The target is the CoA-binding protein from a Spirochaetota bacterium.

Target sequence: MENLIRDYLIGKTFAVVGASRNPSKFGYQVFRNLLMRGKTVYPINPNIDEIDGIKVYKSIIEIPEVPFGAHFIVPPTVTEKVLEDVIKKGINYVWMQPGSESKRAIELCKNNGINVIYNRCILQIPV

Starting binder sequence: GFFFKGKDVKLSKDETEEEILEILKENTEGFDELDEDIQKEVASDLKEIAEWGYTDAEKAFKYVLTLYIKNR

Structure prediction before any mutation:
């Protein structure tokens, strides 16, 4: 797991599924954390257009490139659904924040050759 | 801990945070013991989850508890 975390954090471009514009929410904190690490971030939320001046996409498919990784902070059944887009898009790294994972979501990643991180909170790793 | 006692309790996009707060108070044993600020934050989290089209109130609540326990 630690080698995967290191490899993930070397990447430059990330989708954040479950990004929020509300500063008190973990979806906002994850979005900001990746920005503070110097990453290009594509926030994904079907119900908002913008966070802090950054365009929000309704789906991973709409992103104009293939991100290095996809970060999940949504309920597990939403993770499972959106992973179909991750596979179609060709994204090779996934991080599921604690609570966003399921056994099925993890197996779906592994069965499709996607490097998956789970049971670890990015907010607890120094920037 | 918390025990969710309602059966088939649904969330919808049309509910306000106040309505979701009432759903939580009515259906979750122990919820009223939380600080009022925390109660409101949980209701706000469920509202964001409902906006994704997620309707299972019990699972949404358990997810939010996991966020507070494991992402701090």
């Amino acid at each position: 797991m630690e080698n995967l975390i290191r490899d993930y954090l070397i990447g430059k471009t990330f989708a954040v599924v479950g990004a929020s514009r509300n500063p008190s929410k973990f979806g906002y904190q994850v979005f900001r954390n990746l920005l503070m690490r110097g990453k290009t971030v594509y926030p994904i939320n079907p119900n908002i257009d913008e966070i802090d001046g950054i365009k929000v996409y309704k789906s991973i498919i709409e992103i104009p490139e293939v991100p290095f990784g996809a970060h999940f902070i949504v309920p597990p059944t939403v993770t499972e659904k959106v992973l179909e887009d991750v596979i179609k898009k060709g994204i090779n790294y996934v991080w599921m924040q604690p609570g966003s994972e399921s056994k099925r979501a993890i197996e779906l990643c592994k069965n499709n050759g996607i490097n998956v991180i789970y049971n670890r909170c990015i907010l607890q790793i120094p920037v | 801990g918390f025990f969710f006692k309602g059966k088939d309790v649904k969330l919808s996009k049309d509910e306000t945070e106040e309505e979701i707060l009432e759903i939580l108070k009515e259906n979750t044993e122990g919820f009223d013991e939380l600080d009022e600020d925390i109660q409101k934050e949980v209701a706000s989290d469920l509202k964001e989850i409902a906006e994704w089209g997620y309707t299972d109130a019990e699972k949404a609540f358990k997810y939010v508890l996991t966020l507070y326990i494991k992402n701090r």

Every structure and outcome described here is computed rather than measured, so all statements about binding are predictions.

## Mutant 1: Y63F

Problem: Tyr63, in the binder's third helix, lies against target Val74, Pro75 and Gly99 and hydrogen-bonds to the backbone of target Ile73 and Val74. What happens when Y63F removes its hydroxyl?

Solution: The modelled interface deteriorates, and the starting design stays. Phe63 keeps the packing but cannot form the hydrogen bonds, which suggests that this stretch of target backbone favors a polar partner.

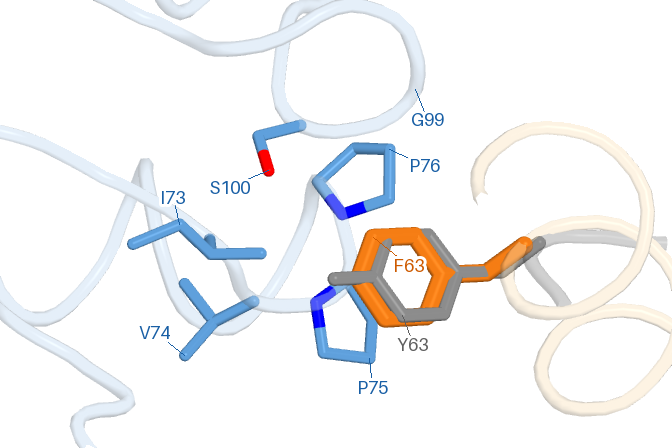
Y63F near target Ile73, Val74, Pro75 and Gly99, with the old side chain gray, the new one orange and target residues blue. The close-ups each come from a single predicted structure, whose polar contacts are dashed; a bond that most other predictions lack is treated as absent in the text.

## Mutant 2: F2L/I23L

Problem: Binder Phe2, in a loop, and Ile23, in the first helix, make no lasting contact with the target. Does turning both into leucine matter?

Solution: The pair is predicted to be beneficial and is carried forward. Neither leucine engages the target, and binder Leu67 loses its contact with target Ile73, so the contacts do not explain the gain.

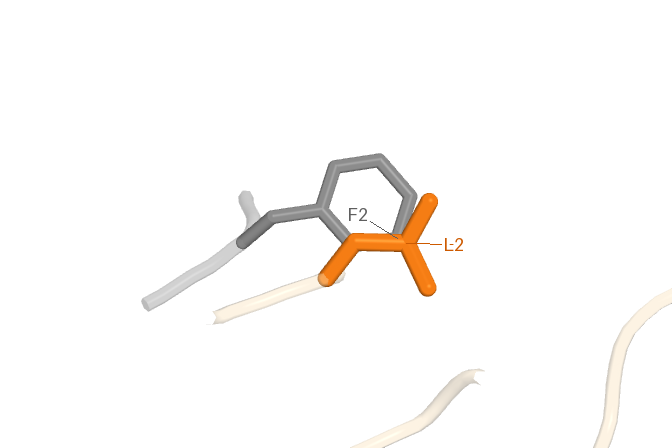
The F2L swap, with no target residue near enough to draw.

## Mutant 3: Y63F

Problem: With both leucines in place, binder Tyr63 still touches target Val74, Pro75 and Gly99 and bonds to the Ile73 and Val74 backbone. How does Y63F fare in this setting?

Solution: It is inferior by the score to the best design so far. Again the ring keeps its neighbors while the hydrogen bonds vanish, pointing to the hydroxyl as the useful difference.

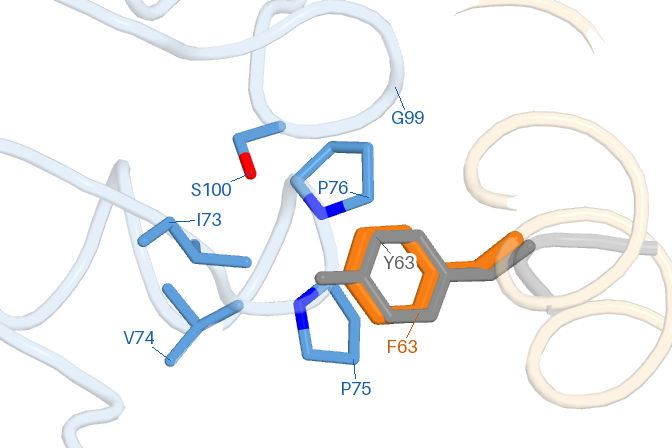
Y63F beside target Ile73, Val74, Pro75 and Gly99.

## Mutant 4: E48D/N71Q

Problem: Glu48, in the binder's second helix, hydrogen-bonds to target Ser20. Asn71, in the binder's terminal loop, nestles against target Phe26, Pro98 and Cys121 and hydrogen-bonds to Gln97 and the Pro98 backbone. What follows from shortening the acid and lengthening the amide?

Solution: The modelled interface deteriorates sharply, and the binder cannot be placed reliably. Both functional groups survive, so reach probably matters at one or both positions.

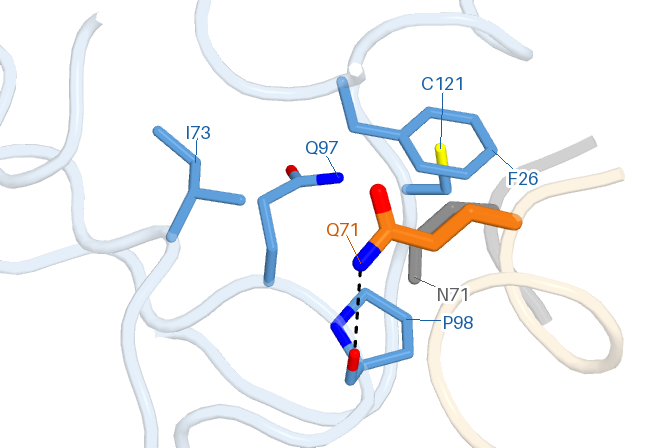
N71Q among target Phe26, Gln97, Pro98 and Cys121.

## Mutant 5: I49A

Problem: Ile49, in the binder's second helix, rests on target Pro75. What does trimming it to alanine do?

Solution: The modelled interface improves, and I49A joins the best design so far. Ala49 only grazes Pro75, but binder Tyr54 gains contacts with target Pro76 and Thr77. Hydrogen bonds from binder Glu41, Glu48 and Glu51 to target Lys25, Ser20 and Asn47, respectively, are lost. The smaller side chain may let Tyr54 settle against the target, outweighing those losses.

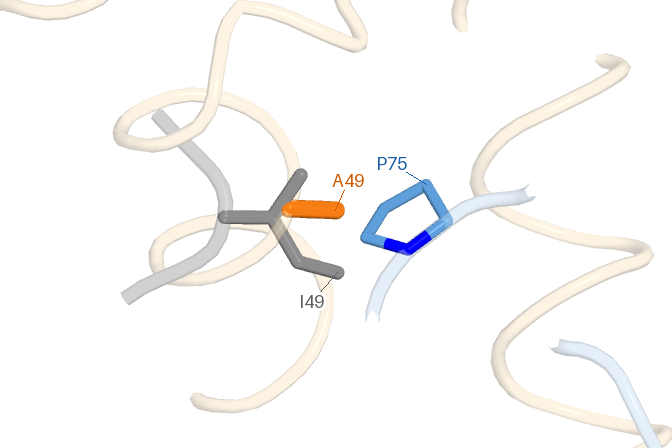
I49A next to target Pro75.

## Mutant 6: E48A/Y63R

Problem: Binder Glu48 now only brushes target Ser20 and Lys25, while binder Tyr63 covers target Val74, Pro75 and Gly99. How do alanine and arginine serve in their places?

Solution: Together they are predicted to be strongly deleterious, leaving no dependable binding arrangement. A flexible, charged arginine seems a poor match for the largely nonpolar patch under the ring, though losing the glutamate may contribute.

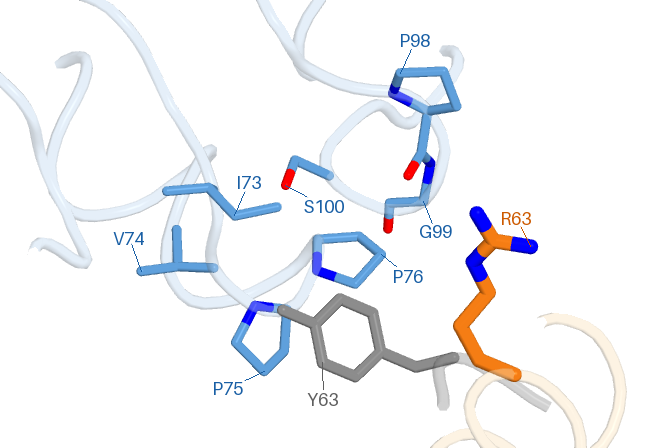
Y63R overlaid on the earlier design's pose, near target Val74, Pro75 and Gly99.

## Mutant 7: L67V/R72V

Problem: Leu67 in the binder's third helix and Arg72 at its end both touch target Phe26, and Arg72 also makes a backbone hydrogen bond with target Gln124. What if both become valine?

Solution: This mutant is far inferior by the score, and its position on the target is uncertain. Short valines may fail to reach Phe26, and valine's branching also suits a helix less well than leucine's. The two swaps cannot be judged separately.

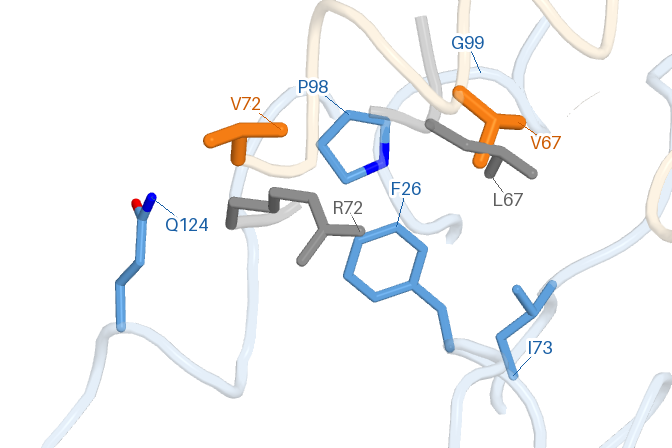
L67V/R72V with target Phe26, Ile73, Pro98 and Gln124.

## Mutant 8: Y63F

Problem: In the design carrying Ala49, binder Tyr63 lies on target Val74, Pro75 and Gly99 without a steady hydrogen bond. What is the effect of Y63F now?

Solution: The modelled interface deteriorates greatly. Phe63 retains the same packing, while binder Glu48 and Leu67 even gain contacts with target Lys25 and Ile73, respectively. These contacts do not account for the drop, though the hydroxyl may still offer a favorable polar interaction near the target backbone.

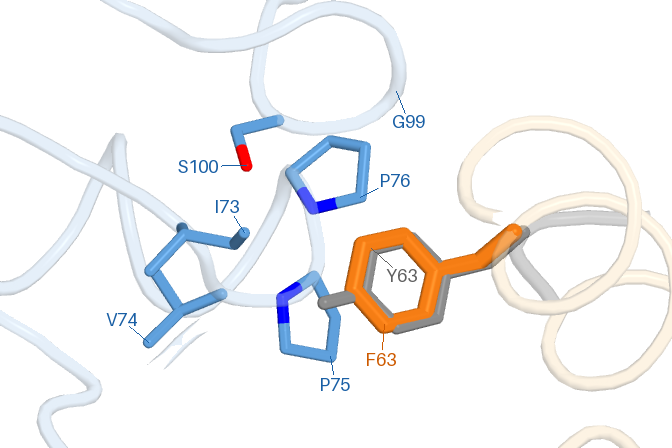
Y63F alongside target Ile73, Val74, Pro75 and Gly99.

## Mutant 9: N71A

Problem: Binder Asn71 touches target Phe26, Pro98 and Cys121 and hydrogen-bonds to Gln97 and the Pro98 backbone. How does the design respond to alanine here?

Solution: N71A is predicted to be highly deleterious, and no trustworthy placement emerges. Because this swap stands alone, it shows that the model depends on Asn71. The amide probably anchors the binder's end through hydrogen bonds that a methyl group cannot supply.

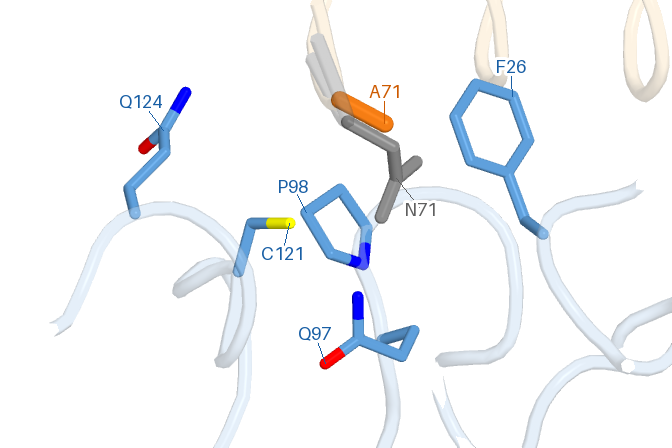
N71A surrounded by target Phe26, Gln97, Pro98 and Cys121.

## Mutant 10: D45T/Y63V

Problem: Asp45, in the binder's second helix, forms a salt bridge with target Lys25, and binder Tyr63 meets target Val74, Pro75 and Gly99. What comes of substituting threonine and valine?

Solution: By the score, the result is much inferior, and the model finds no convincing complex. Threonine lacks the charge for a salt bridge, and valine lacks tyrosine's ring and hydroxyl. Either loss, or both, could be responsible.

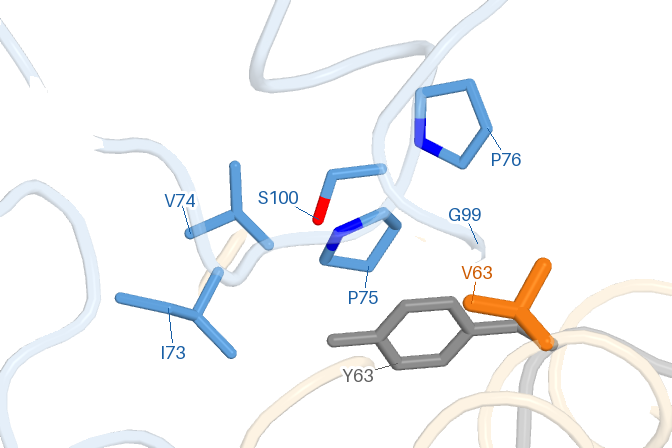
Y63V facing target Val74, Pro75 and Gly99.

## Mutant 11: D45Q

Problem: Binder Asp45 pairs with the positive charge of target Lys25. What happens if the only swap is to glutamine, which is polar but neutral?

Solution: The modelled interface deteriorates markedly. Gln45 lies against Lys25, and binder Glu48 gains contact with that lysine too, but the salt bridge is gone. Packing apparently does not make up for a complementary charge here.

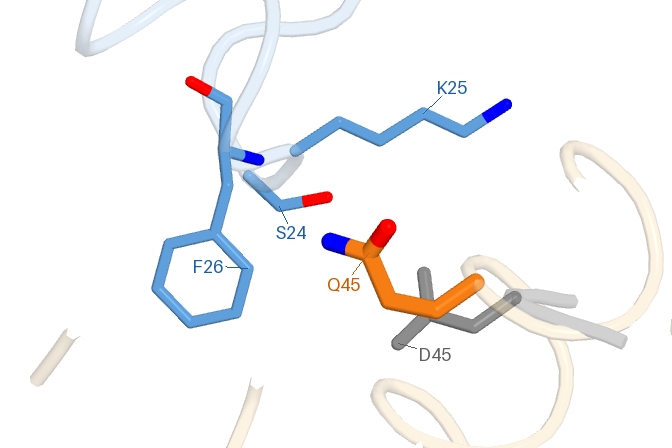
D45Q near target Ser24, Lys25 and Phe26.

## Mutant 12: Y54F/K70H

Problem: Tyr54, in a binder loop, spans target Pro75, Pro76 and Thr77, while Lys70, in the binder's third helix, leans on target Pro98. How does Y54F/K70H perform?

Solution: The combination is predicted to be severely deleterious, with the binder's placement left unresolved. The tyrosine hydroxyl may matter, or histidine may fit against Pro98 less well than lysine's long, flexible chain. This mutant cannot distinguish the two.

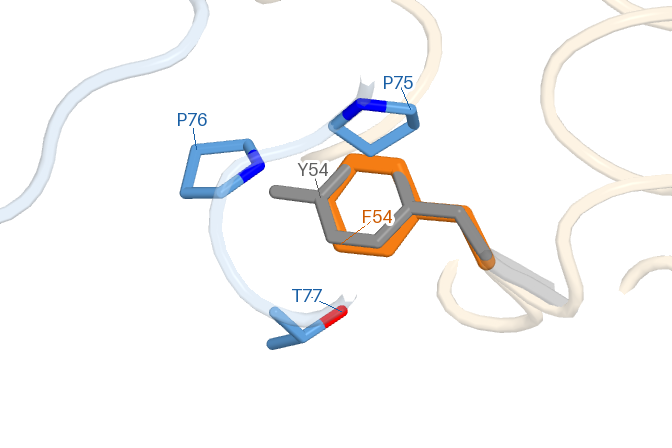
Y54F beside target Pro75, Pro76 and Thr77.

## Mutant 13: T28V/I69E

Problem: Neither Thr28, in a binder loop, nor Ile69, in its third helix, touches the target consistently. What results from making the first a valine and the second a glutamate?

Solution: The mutant is superior by the score and becomes the best design so far. Neither new residue makes steady target contact, yet binder Glu48 regains its hydrogen bond to target Ser20, and binder Tyr68 now meets target Phe26. One or both swaps may act indirectly, by adjusting how the binder's helices sit.

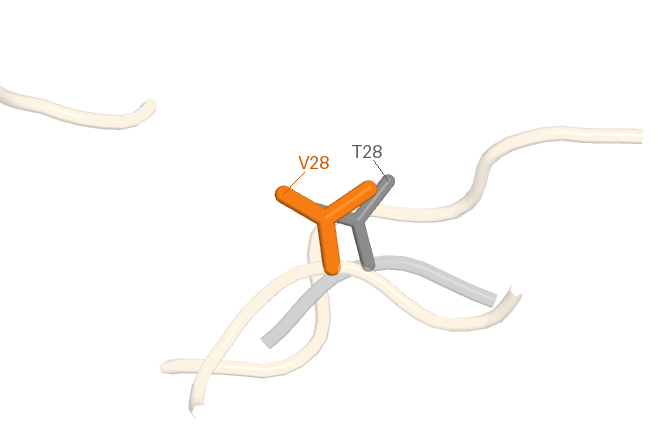
The T28V swap, with no target residue within drawing range.

## Mutant 14: E48Q/N71P

Problem: Binder Glu48 bonds to target Ser20 and touches Lys25. Binder Asn71 sits among target Phe26, Pro98 and Cys121, bonding to Gln97 and the Pro98 backbone. What do glutamine and proline do at these sites?

Solution: The modelled interface deteriorates steeply, and no reliable docking is found. Proline has no side-chain amide and constrains the backbone, so it plausibly disrupts the Asn71 anchor. Neutralizing Glu48 beside a lysine could add to the cost.

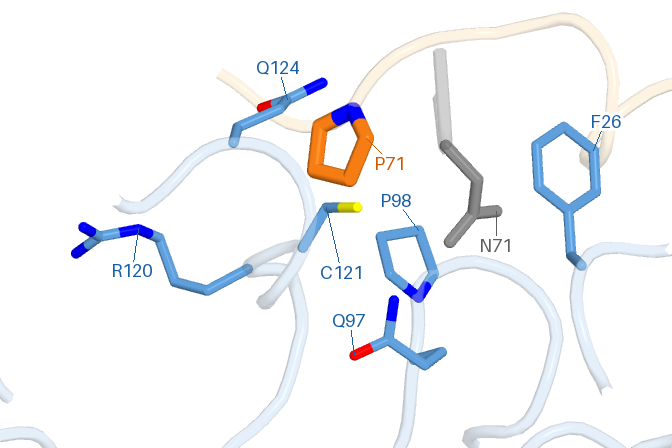
N71P superimposed on the earlier design's pose, with target Phe26, Gln97, Pro98 and Cys121.

## Mutant 15: L67V/N71S

Problem: Binder Leu67 and Asn71 share target Phe26, and Asn71 also engages target Gln97, Pro98 and Cys121. What if each shrinks while keeping its character, to nonpolar valine and polar serine?

Solution: The pair is far inferior by the score. Both new residues still touch Phe26, but Ser71 has none of asparagine's other contacts, and binder Tyr68 loses Phe26. Serine is probably too short to rebuild the hydrogen bonds, although valine's share is unknown.

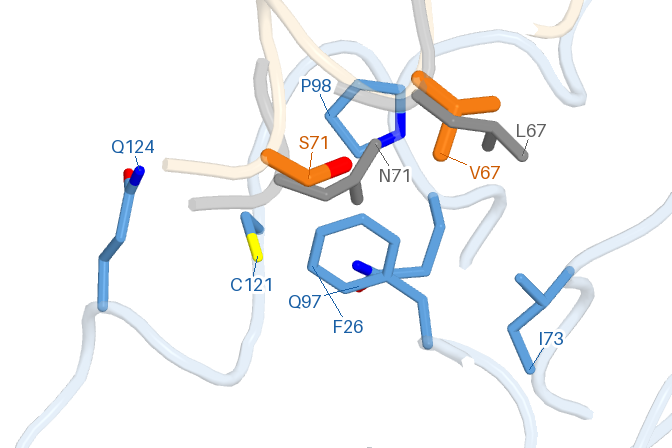
L67V/N71S near target Phe26, Gln97, Pro98 and Cys121.

## Mutant 16: E41R/Y63F

Problem: Glu41, in the binder's second helix, makes only glancing contact with target Lys25, and binder Tyr63 rests on target Val74, Pro75 and Gly99. How does a charge reversal at 41 combine with Y63F?

Solution: The outcome is predicted to be deleterious. Arg41 just skims target Ser24, Phe63 keeps the ring's contacts, and binder Glu48 trades its hydrogen bond to target Ser20 for a salt bridge with Lys25. Earlier mutants make the missing hydroxyl a likely cause, while arginine's own effect remains open.

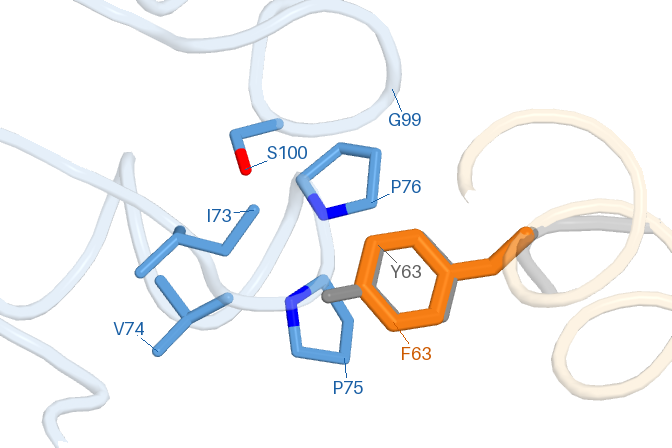
Y63F against target Val74, Pro75 and Gly99.

## Mutant 17: Y54W/T66I

Problem: Binder Tyr54 lies along target Pro75, Pro76 and Thr77, and Thr66, in the binder's third helix, touches target Gly99. What does extra bulk at both positions bring?

Solution: The modelled interface deteriorates badly, and the binder has no well-defined place on the target. Rigid prolines and the backbone at a glycine offer little give, so tryptophan, isoleucine or both may crowd the interface.

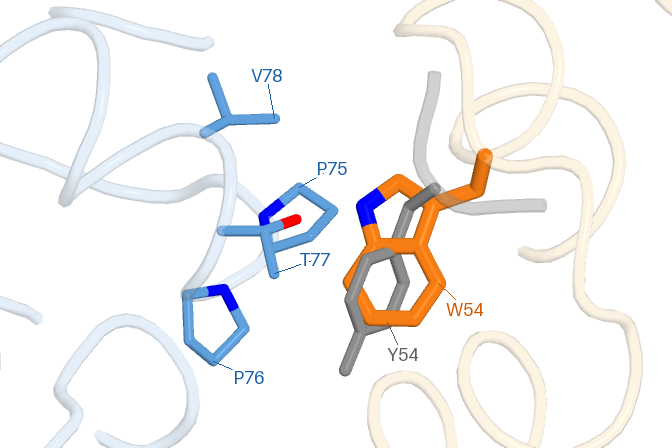
Y54W with target Pro75, Pro76, Thr77 and Val78.

## Mutant 18: Y54F/R72S

Problem: Binder Tyr54 contacts target Pro75, Pro76 and Thr77. Binder Arg72 lies against target Phe26 and makes a backbone hydrogen bond with Gln124. How do phenylalanine and serine compare?

Solution: They are much inferior by the score. Phe54 loses Pro76, and Ser72 keeps the backbone bond but loses Phe26. Binder Glu51 gains a backbone hydrogen bond with target Asn47, and binder Trp52 reaches target Ile44, but these additions apparently cannot offset the lost packing.

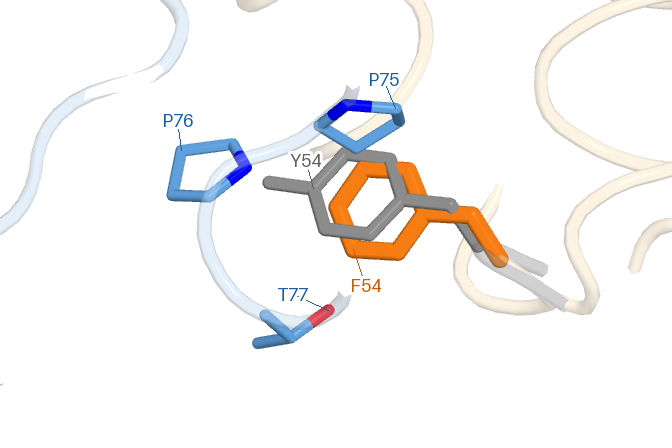
Y54F next to target Pro75, Pro76 and Thr77.

## Mutant 19: E51V/N71D

Problem: Glu51, in the binder's second helix, scarcely reaches target Asn47. Binder Asn71 contacts target Phe26, Pro98 and Cys121 and bonds to Gln97 and the Pro98 backbone. What is the effect of valine at 51 with aspartate at 71?

Solution: These swaps are predicted to be very deleterious, and the complex is not modelled with confidence. Aspartate has asparagine's shape, but its charged side chain cannot donate a hydrogen bond to the Pro98 carbonyl. That is a plausible cause, though E51V may also contribute.

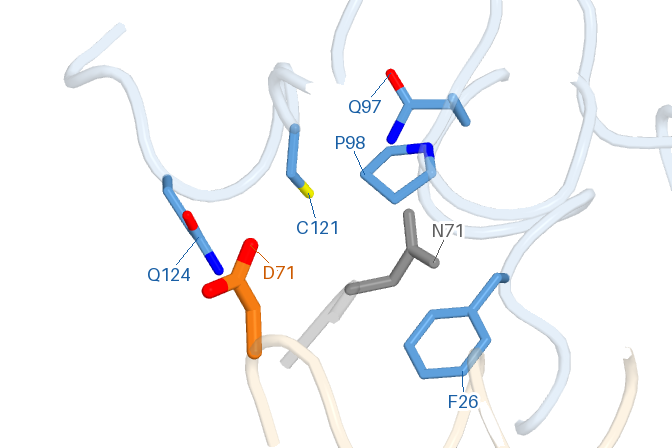
N71D placed on the earlier design's pose, among target Phe26, Gln97, Pro98 and Cys121.

## The resulting design

The best design overall is mutant 13, which carries F2L/I23L/T28V/I49A/I69E. It is far superior by the score to the starting binder, and its interface is predicted with confidence.

Final binder sequence: GLFFKGKDVKLSKDETEEEILELLKENVEGFDELDEDIQKEVASDLKEAAEWGYTDAEKAFKYVLTLYEKNR

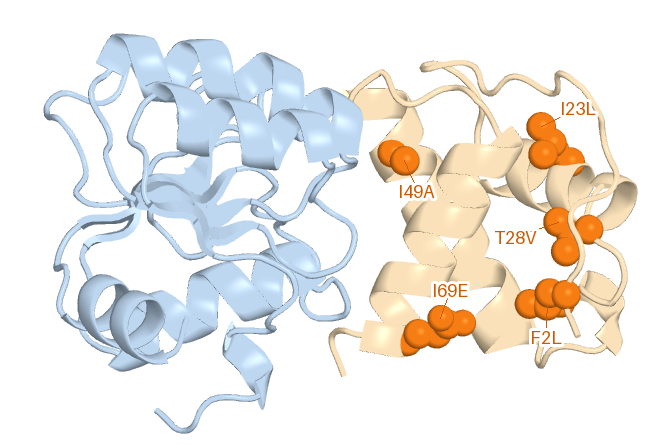
The whole final complex, with the target pale blue, the binder pale orange and side chains that differ from the start as orange spheres.

## What the target wants from a binder

The predictions most clearly favor three interface residues that the binder has from the start, each tested by a single swap. Position 45 favors a negative charge to pair with target Lys25. Position 63 favors tyrosine, hydroxyl included, over target Val74, Pro75 and Gly99. Position 71 favors asparagine, whose compact amide bonds to target Gln97 and the Pro98 backbone while fitting against Phe26 and Cys121.

Around these, the favored binder keeps Tyr54 along target Pro75 to Thr77, Thr66 at target Gly99 and Lys70 at target Pro98. Its Leu67, Tyr68 and Arg72 bring large side chains to target Phe26, and its Glu48 reaches target Ser20. Where these were changed, it was only in pairs, so their individual importance is less certain. Binder Trp52 covers target Val17, Gly18, Asn45, Pro46, Val74 and Val78, and binder Ser44 bonds to target Lys25, but like Tyr68 they were never swapped.

The predictions prefer alanine to isoleucine at binder position 49, and the other gains come from swaps at positions without steady target contact. They argue against neutralizing Asp45, removing the Tyr63 hydroxyl or replacing Asn71, and against assuming that a chemically similar side chain is harmless at this interface.